# Single-residue edits to a nanobody directed at a tautomerase family protein

Target, a tautomerase family protein from Parvibium lacunae: MMMALVRVDFHESRPPDFQEKIGEIITQVMREVLKVPDAENYVIAEAHSHTAVCHQPGVLDDAQRAQIVFIQITLNQGRTTDLKQAFYAELKQRMQEQLGVSTSAIYINLVEVDRANWAFA

Starting nanobody (VHH), numbered sequentially along the chain: QVQLVQSGGGLVQAGGSLRLSCAASVRFSGIIFMGWYRQAPGKQRELVADIYRDGSTEYADSGKGRFTISRDNAKNTVYLQMNRLKPEDTAVYYCHALYIGPNPHLAWGQGTQVTVSS

All structures and changes in binding described here were computed, not measured.

(1) After G30D, the binder showed a predicted gain in affinity over the starting design. Position 30 lies in CDR1, and neither the glycine nor the aspartate kept up a contact with the target, so the contacts did not explain the gain. Replacing glycine generally restricts a loop's backbone, which may have contributed. This mutant became the current lead.

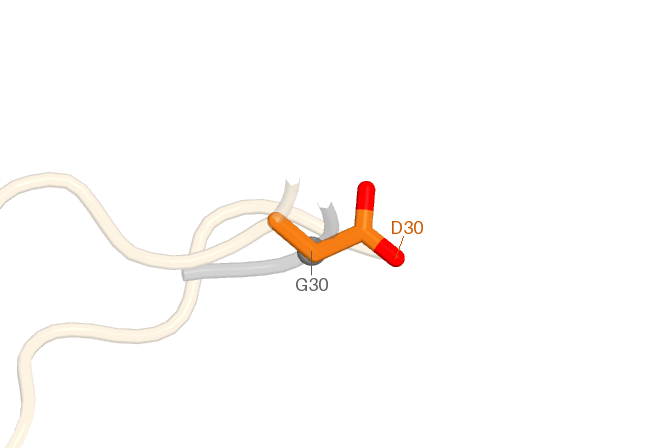
Close-up of G30D, with the old side chain gray and the new one orange; target residues, blue in other close-ups, are too distant to be drawn. The close-ups each come from a single predicted structure, whose polar contacts are dashed; a bond that most other predictions lack is treated as absent in the text.

(2) For the L106D mutant, the computed strength of binding shrank sharply relative to the current lead. In CDR3, Leu106 had rested against target Glu32 and Glu90, with a backbone hydrogen bond to Glu90. The mutant could not be placed reliably on the target. Aspartate probably both removed a useful nonpolar surface and brought a negative charge between acidic side chains. The edit was discarded.

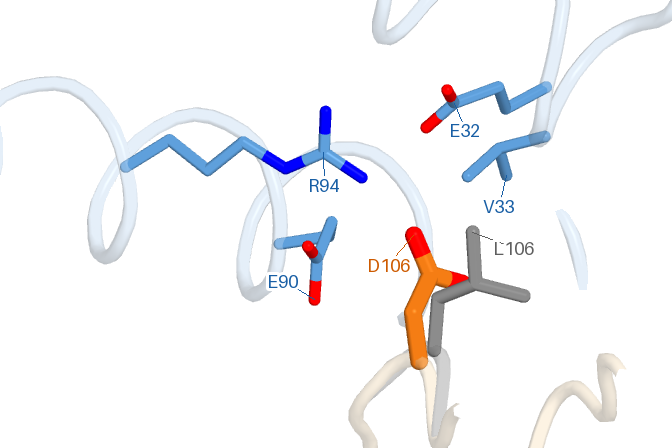
L106D laid onto the earlier design's pose, with target Glu32, Val33, Glu90 and Arg94.

(3) Set against the current lead, the Y99R mutant was predicted to bind more weakly. Tyr99 of CDR3 had only grazed target Ala86, and the arginine found no lasting partner. Elsewhere, binder Phe33 gained contact with target Leu83 and binder Tyr37 formed a hydrogen bond to the backbone of target Arg31, while binder Leu106 lost its packing against target Glu90. That loss may have outweighed the gains, and Tyr99 was retained.

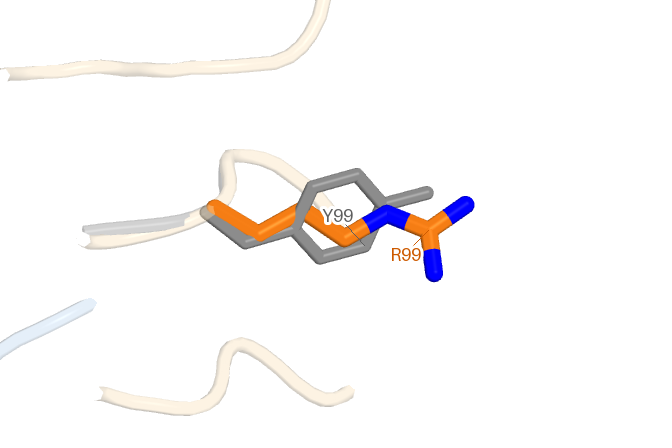
Close-up of Y99R, with no target residue near enough to be drawn.

(4) Put simply, I100T made the modelled binder stick to the target more tightly than the current lead. Ile100 of CDR3 had lain against target Asp82, whereas threonine only brushed it. A smaller, polar side chain may be easier to accommodate beside a carboxylate, although the contacts alone did not account for the improvement. The edit was carried forward with G30D.

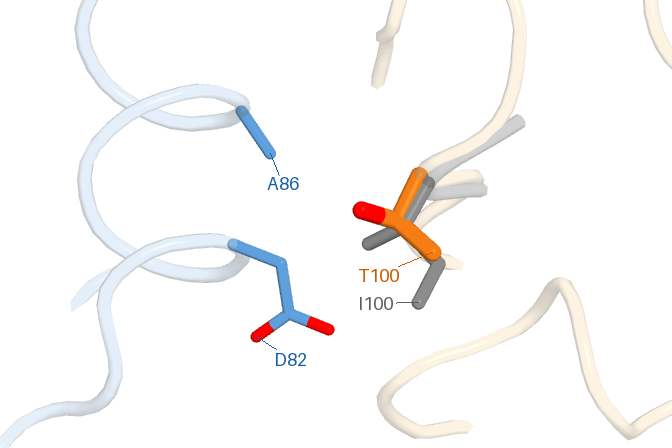
Close-up of I100T with target Asp82 and Ala86.

(5) Given I32G, predicted binding dropped far below that of the current lead. Ile32 of CDR1 had packed against Asp82 and Leu83 on a target helix, and no dependable bound arrangement emerged with glycine. Removing the side chain presumably took away the nonpolar cover for Leu83 and may also have loosened the loop. The edit was not kept.

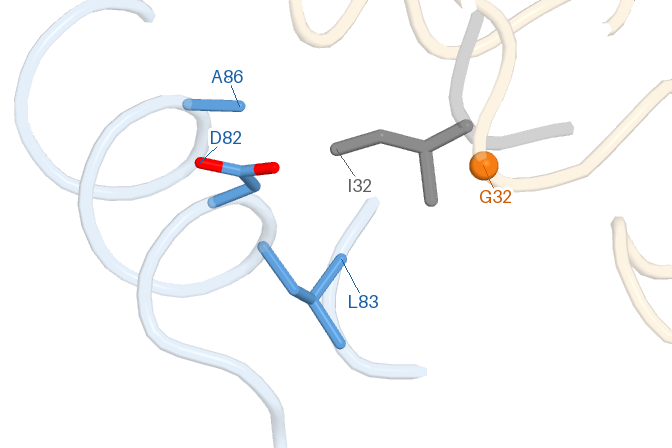
Close-up of I32G with target Asp82, Leu83 and Ala86.

(6) As a result of L106F, much of the current lead's predicted affinity was lost. Whereas binder Leu106 had fitted against target Glu32 and Glu90, the mutant's position on the target was uncertain. Phenylalanine is also nonpolar, so hydrophobicity alone appeared insufficient here, and its broad, rigid ring may not have fitted the space available. Leucine stayed in place.

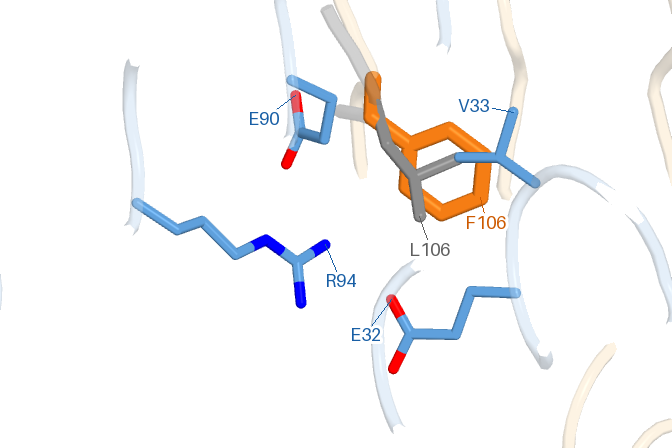
Close-up of L106F with target Glu32, Val33, Glu90 and Arg94.

(7) After L98R, the binder showed a large computed loss in affinity relative to the current lead. Leu98 of CDR3 had sat on target Val33 and Ala86, a small nonpolar patch, and the mutant yielded no convincing complex. A long, charged side chain would probably be costly to bury on that surface. The edit was rejected.

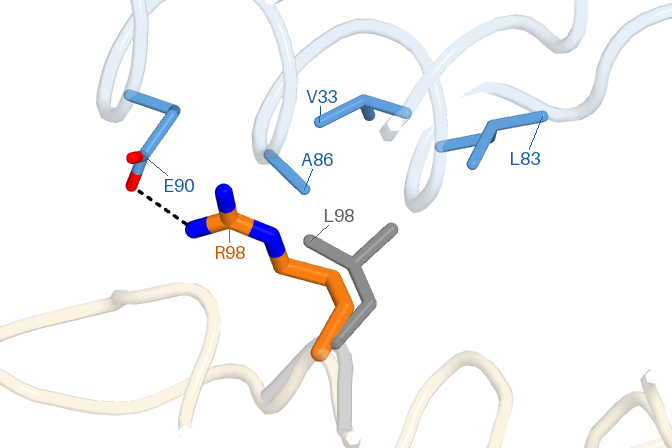
Close-up of L98R with target Val33, Leu83, Ala86 and Glu90.

(8) For the Y52D mutant, the predicted strength of binding persisted at about the level of the current lead. Tyr52 of CDR2 had made only glancing contact with target Lys35. Aspartate could in principle pair with that lysine, but it formed no stable contact with the target. The position appeared to be peripheral, and the edit was not carried forward.

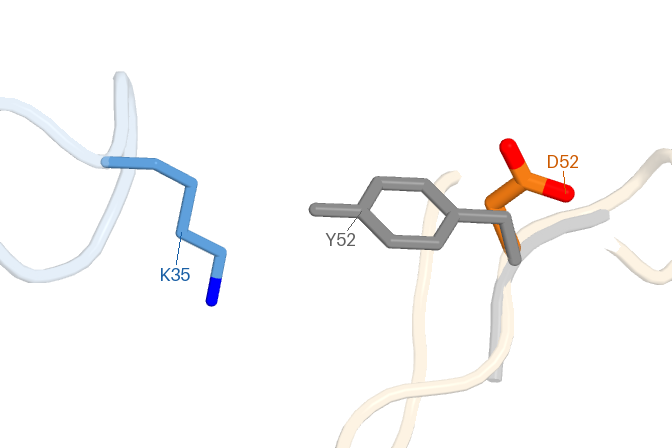
Close-up of Y52D with target Lys35.

(9) Compared with the current lead, the D50L mutant was expected to bind far more weakly. Asp50 of CDR2 had formed a salt bridge with target Lys35, and with leucine no trustworthy binding mode was found. Leucine is branched much like aspartate but cannot offset the lysine's charge, which suggested that the ion pair was an important anchor. Asp50 was retained.

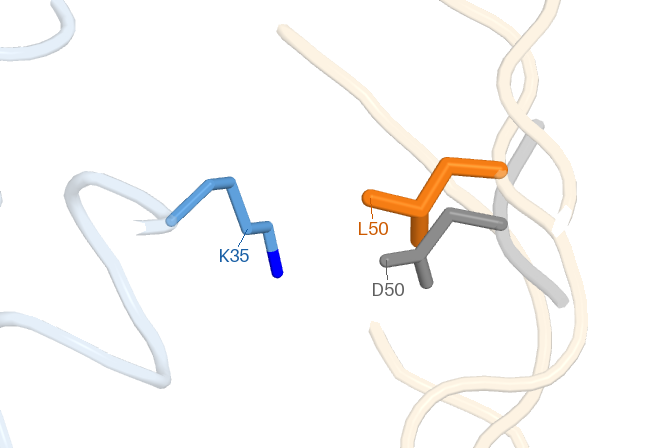
Close-up of D50L with target Lys35.

(10) In short, I32F was predicted to make the binder hold the target more tightly than the current lead did. Binder Ile32 had contacted target Asp82 and Leu83. The phenylalanine packed against Leu83 alone, while binder Thr100 now settled against Asp82. The ring may have covered the leucine more effectively and left the aspartate to a more polar neighbour. The edit joined G30D+I100T in the current lead.

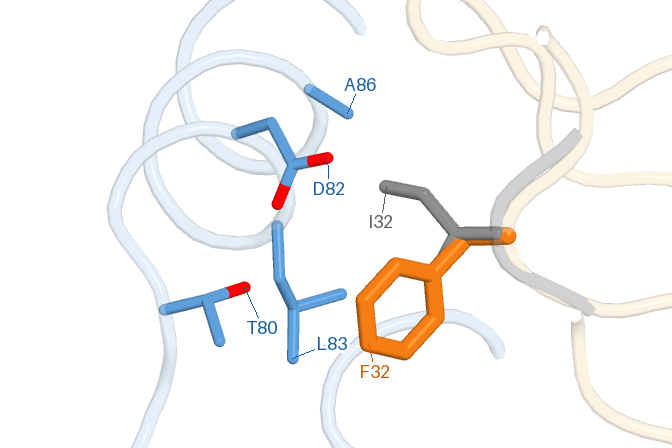
Close-up of I32F with target Thr80, Asp82, Leu83 and Ala86.

(11) With F32T, computed binding to the target fell steeply from that of the current lead. The edit removed the ring that had lain on target Leu83, and the mutant could not be positioned with confidence. Threonine was probably too small and polar to cover that leucine, in keeping with the earlier result for glycine. Binder Phe32 was kept.

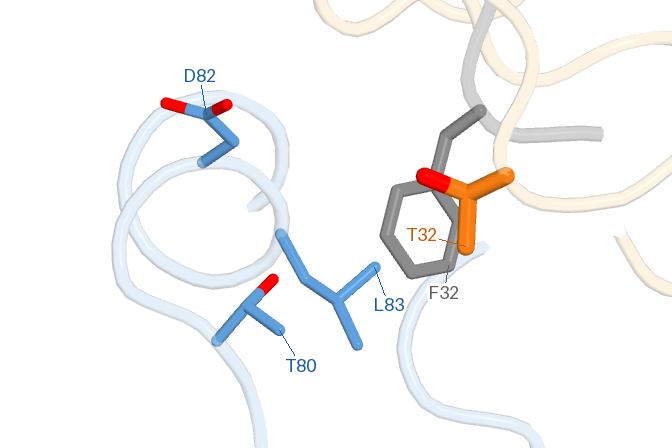
Close-up of F32T with target Thr80, Asp82 and Leu83.

(12) As a result of T100P, a great deal of predicted affinity was lost relative to the current lead. Binder Thr100 had rested against target Asp82, but the proline mutant gave no well-defined complex. Proline lacks both the hydroxyl group and the backbone amide hydrogen, and its ring constrains the main chain, so it may have distorted CDR3. The edit was discarded.

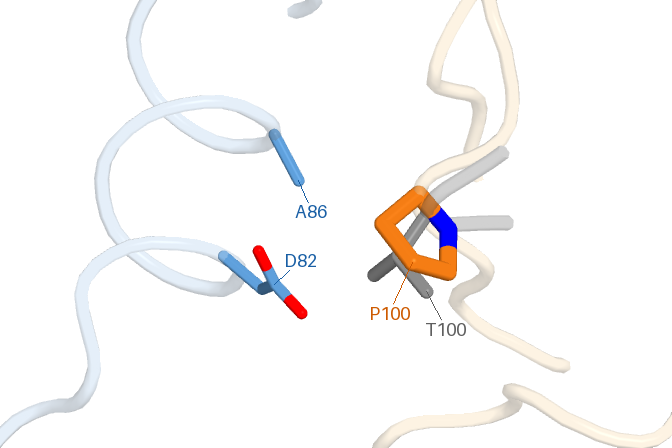
Close-up of T100P with target Asp82 and Ala86.

(13) After P104D, the binder showed a severe loss in modelled affinity against the current lead. Pro104 of CDR3 had lain over target Ala86 and Ala89, whose small side chains leave a shallow, nonpolar face on the helix. No reliable placement was obtained for the mutant. A carboxylate was probably a poor match for that face, and the loop may also have needed proline's rigidity. The current lead was unchanged.

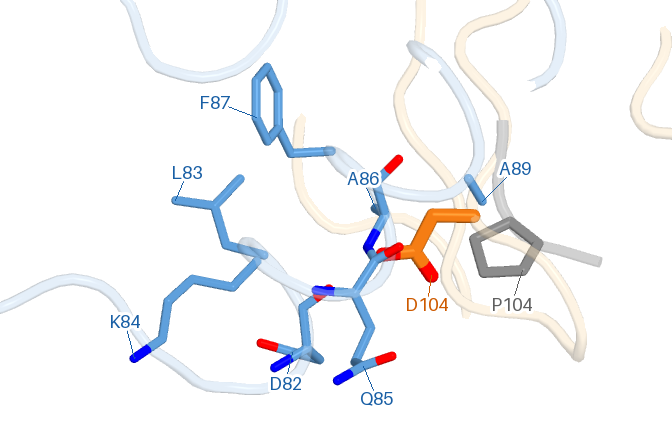
P104D laid onto the earlier design's pose, with target residues including Gln85, Ala86 and Ala89.

(14) For the L106K mutant, the expected strength of binding shrank far below that of the current lead. Lysine is opposite in charge to target Glu32 and Glu90, which binder Leu106 had contacted, yet the bound arrangement became uncertain. Together with the aspartate and phenylalanine results, this suggested that the site depended on leucine's size and aliphatic shape more than on charge. The edit was rejected.

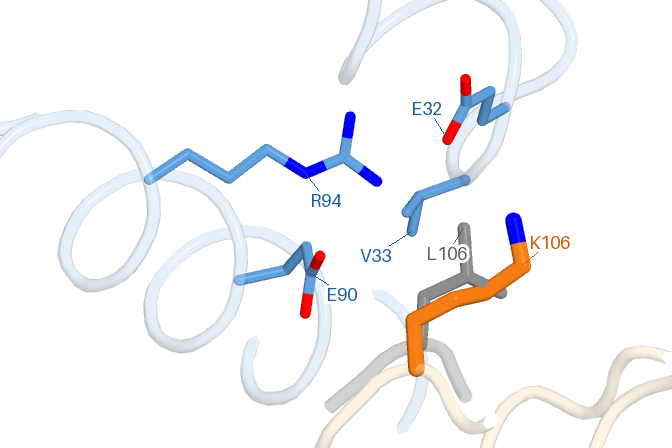
Close-up of L106K with target Glu32, Val33, Glu90 and Arg94.

(15) Set beside the current lead, the P104R mutant was computed to bind much more weakly. The edit removed the compact ring that had covered target Ala86 and Ala89, and no credible complex resulted. Because both charges fared badly here, the likelier cause was the loss of proline's nonpolar fit or of its hold on the loop's shape. Binder Pro104 was retained.

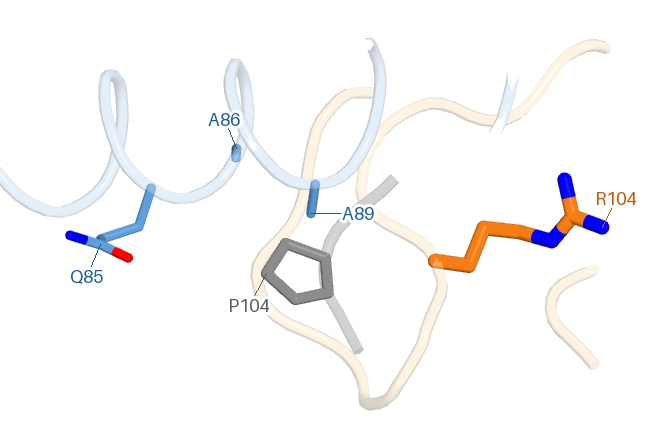
P104R laid onto the earlier design's pose, with target Gln85, Ala86 and Ala89.

(16) Given H105R, predicted binding stayed roughly level with that of the current lead. His105 of CDR3 had scarcely reached target Glu90, whereas arginine formed salt bridges with target Glu90 and Glu97 and leaned on Gln93. The added contacts brought no clear benefit, perhaps because exposed ion pairs repay little more than the cost of shedding water and ordering a flexible side chain. The edit was not adopted.

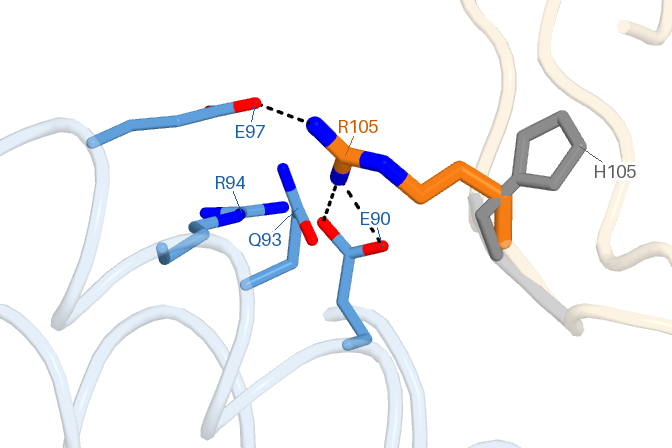
Close-up of H105R with target Glu90, Gln93, Arg94 and Glu97.

(17) As a result of F32M, predicted affinity was lost relative to the current lead. Binder Phe32 had contacted target Leu83, and methionine touched both Asp82 and Leu83, as isoleucine had. The loss was milder than with threonine, consistent with a need for nonpolar bulk that a flexible chain met less well than an aromatic ring. Phenylalanine was kept.

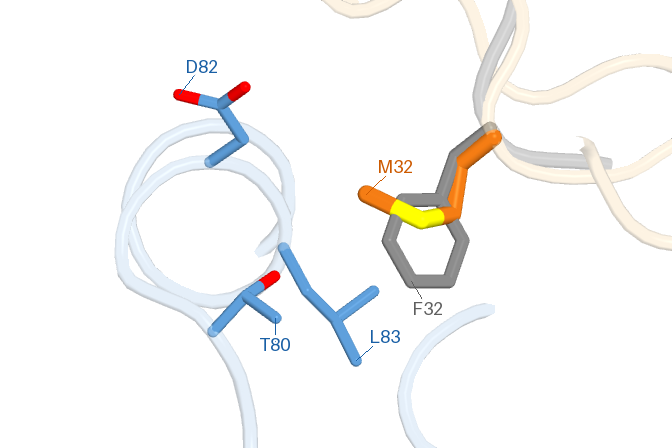
Close-up of F32M with target Thr80, Asp82 and Leu83.

The best design overall was G30D+I32F+I100T. It was predicted to bind far better than the starting nanobody, and its interface was modelled with moderate confidence.

Final sequence: QVQLVQSGGGLVQAGGSLRLSCAASVRFSDIFFMGWYRQAPGKQRELVADIYRDGSTEYADSGKGRFTISRDNAKNTVYLQMNRLKPEDTAVYYCHALYTGPNPHLAWGQGTQVTVSS

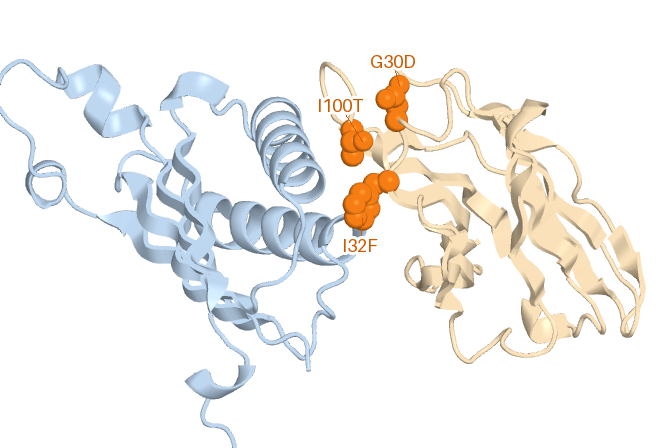
The whole final complex, with the target pale blue, the binder pale orange and the side chains that differ from the start shown as orange spheres.

The predictions favored a binder that laid well-fitted nonpolar side chains on the target's helices. Binder position 32 did best with an aromatic ring on target Leu83. Binder Leu98 covered target Val33 and Ala86, and binder Pro104 lay over target Ala86 and Ala89. At binder position 106, leucine was preferred to every replacement tried, although its partners were the acidic target residues Glu32 and Glu90.

Among polar contacts, the predictions favored an acidic side chain at binder position 50, paired with target Lys35, and a small, polar threonine at position 100, beside target Asp82. Aspartate at binder position 30 helped without a persistent contact. In the final model, binder Phe33 also lay against target Val33 and Lys35, and binder Arg53 formed a salt bridge with target Asp82, but neither position was edited, so their importance remained untested.

The binder edits most strongly disfavored were a small side chain at 32, loss of the carboxylate at 50, arginine at 98, proline at 100, a charge of either sign at 104 or 106, and phenylalanine at 106. Methionine at 32 and arginine at 99 were also unfavorable. New charges at the apparently peripheral positions 52 and 105 left predicted binding about the same, even where they added salt bridges.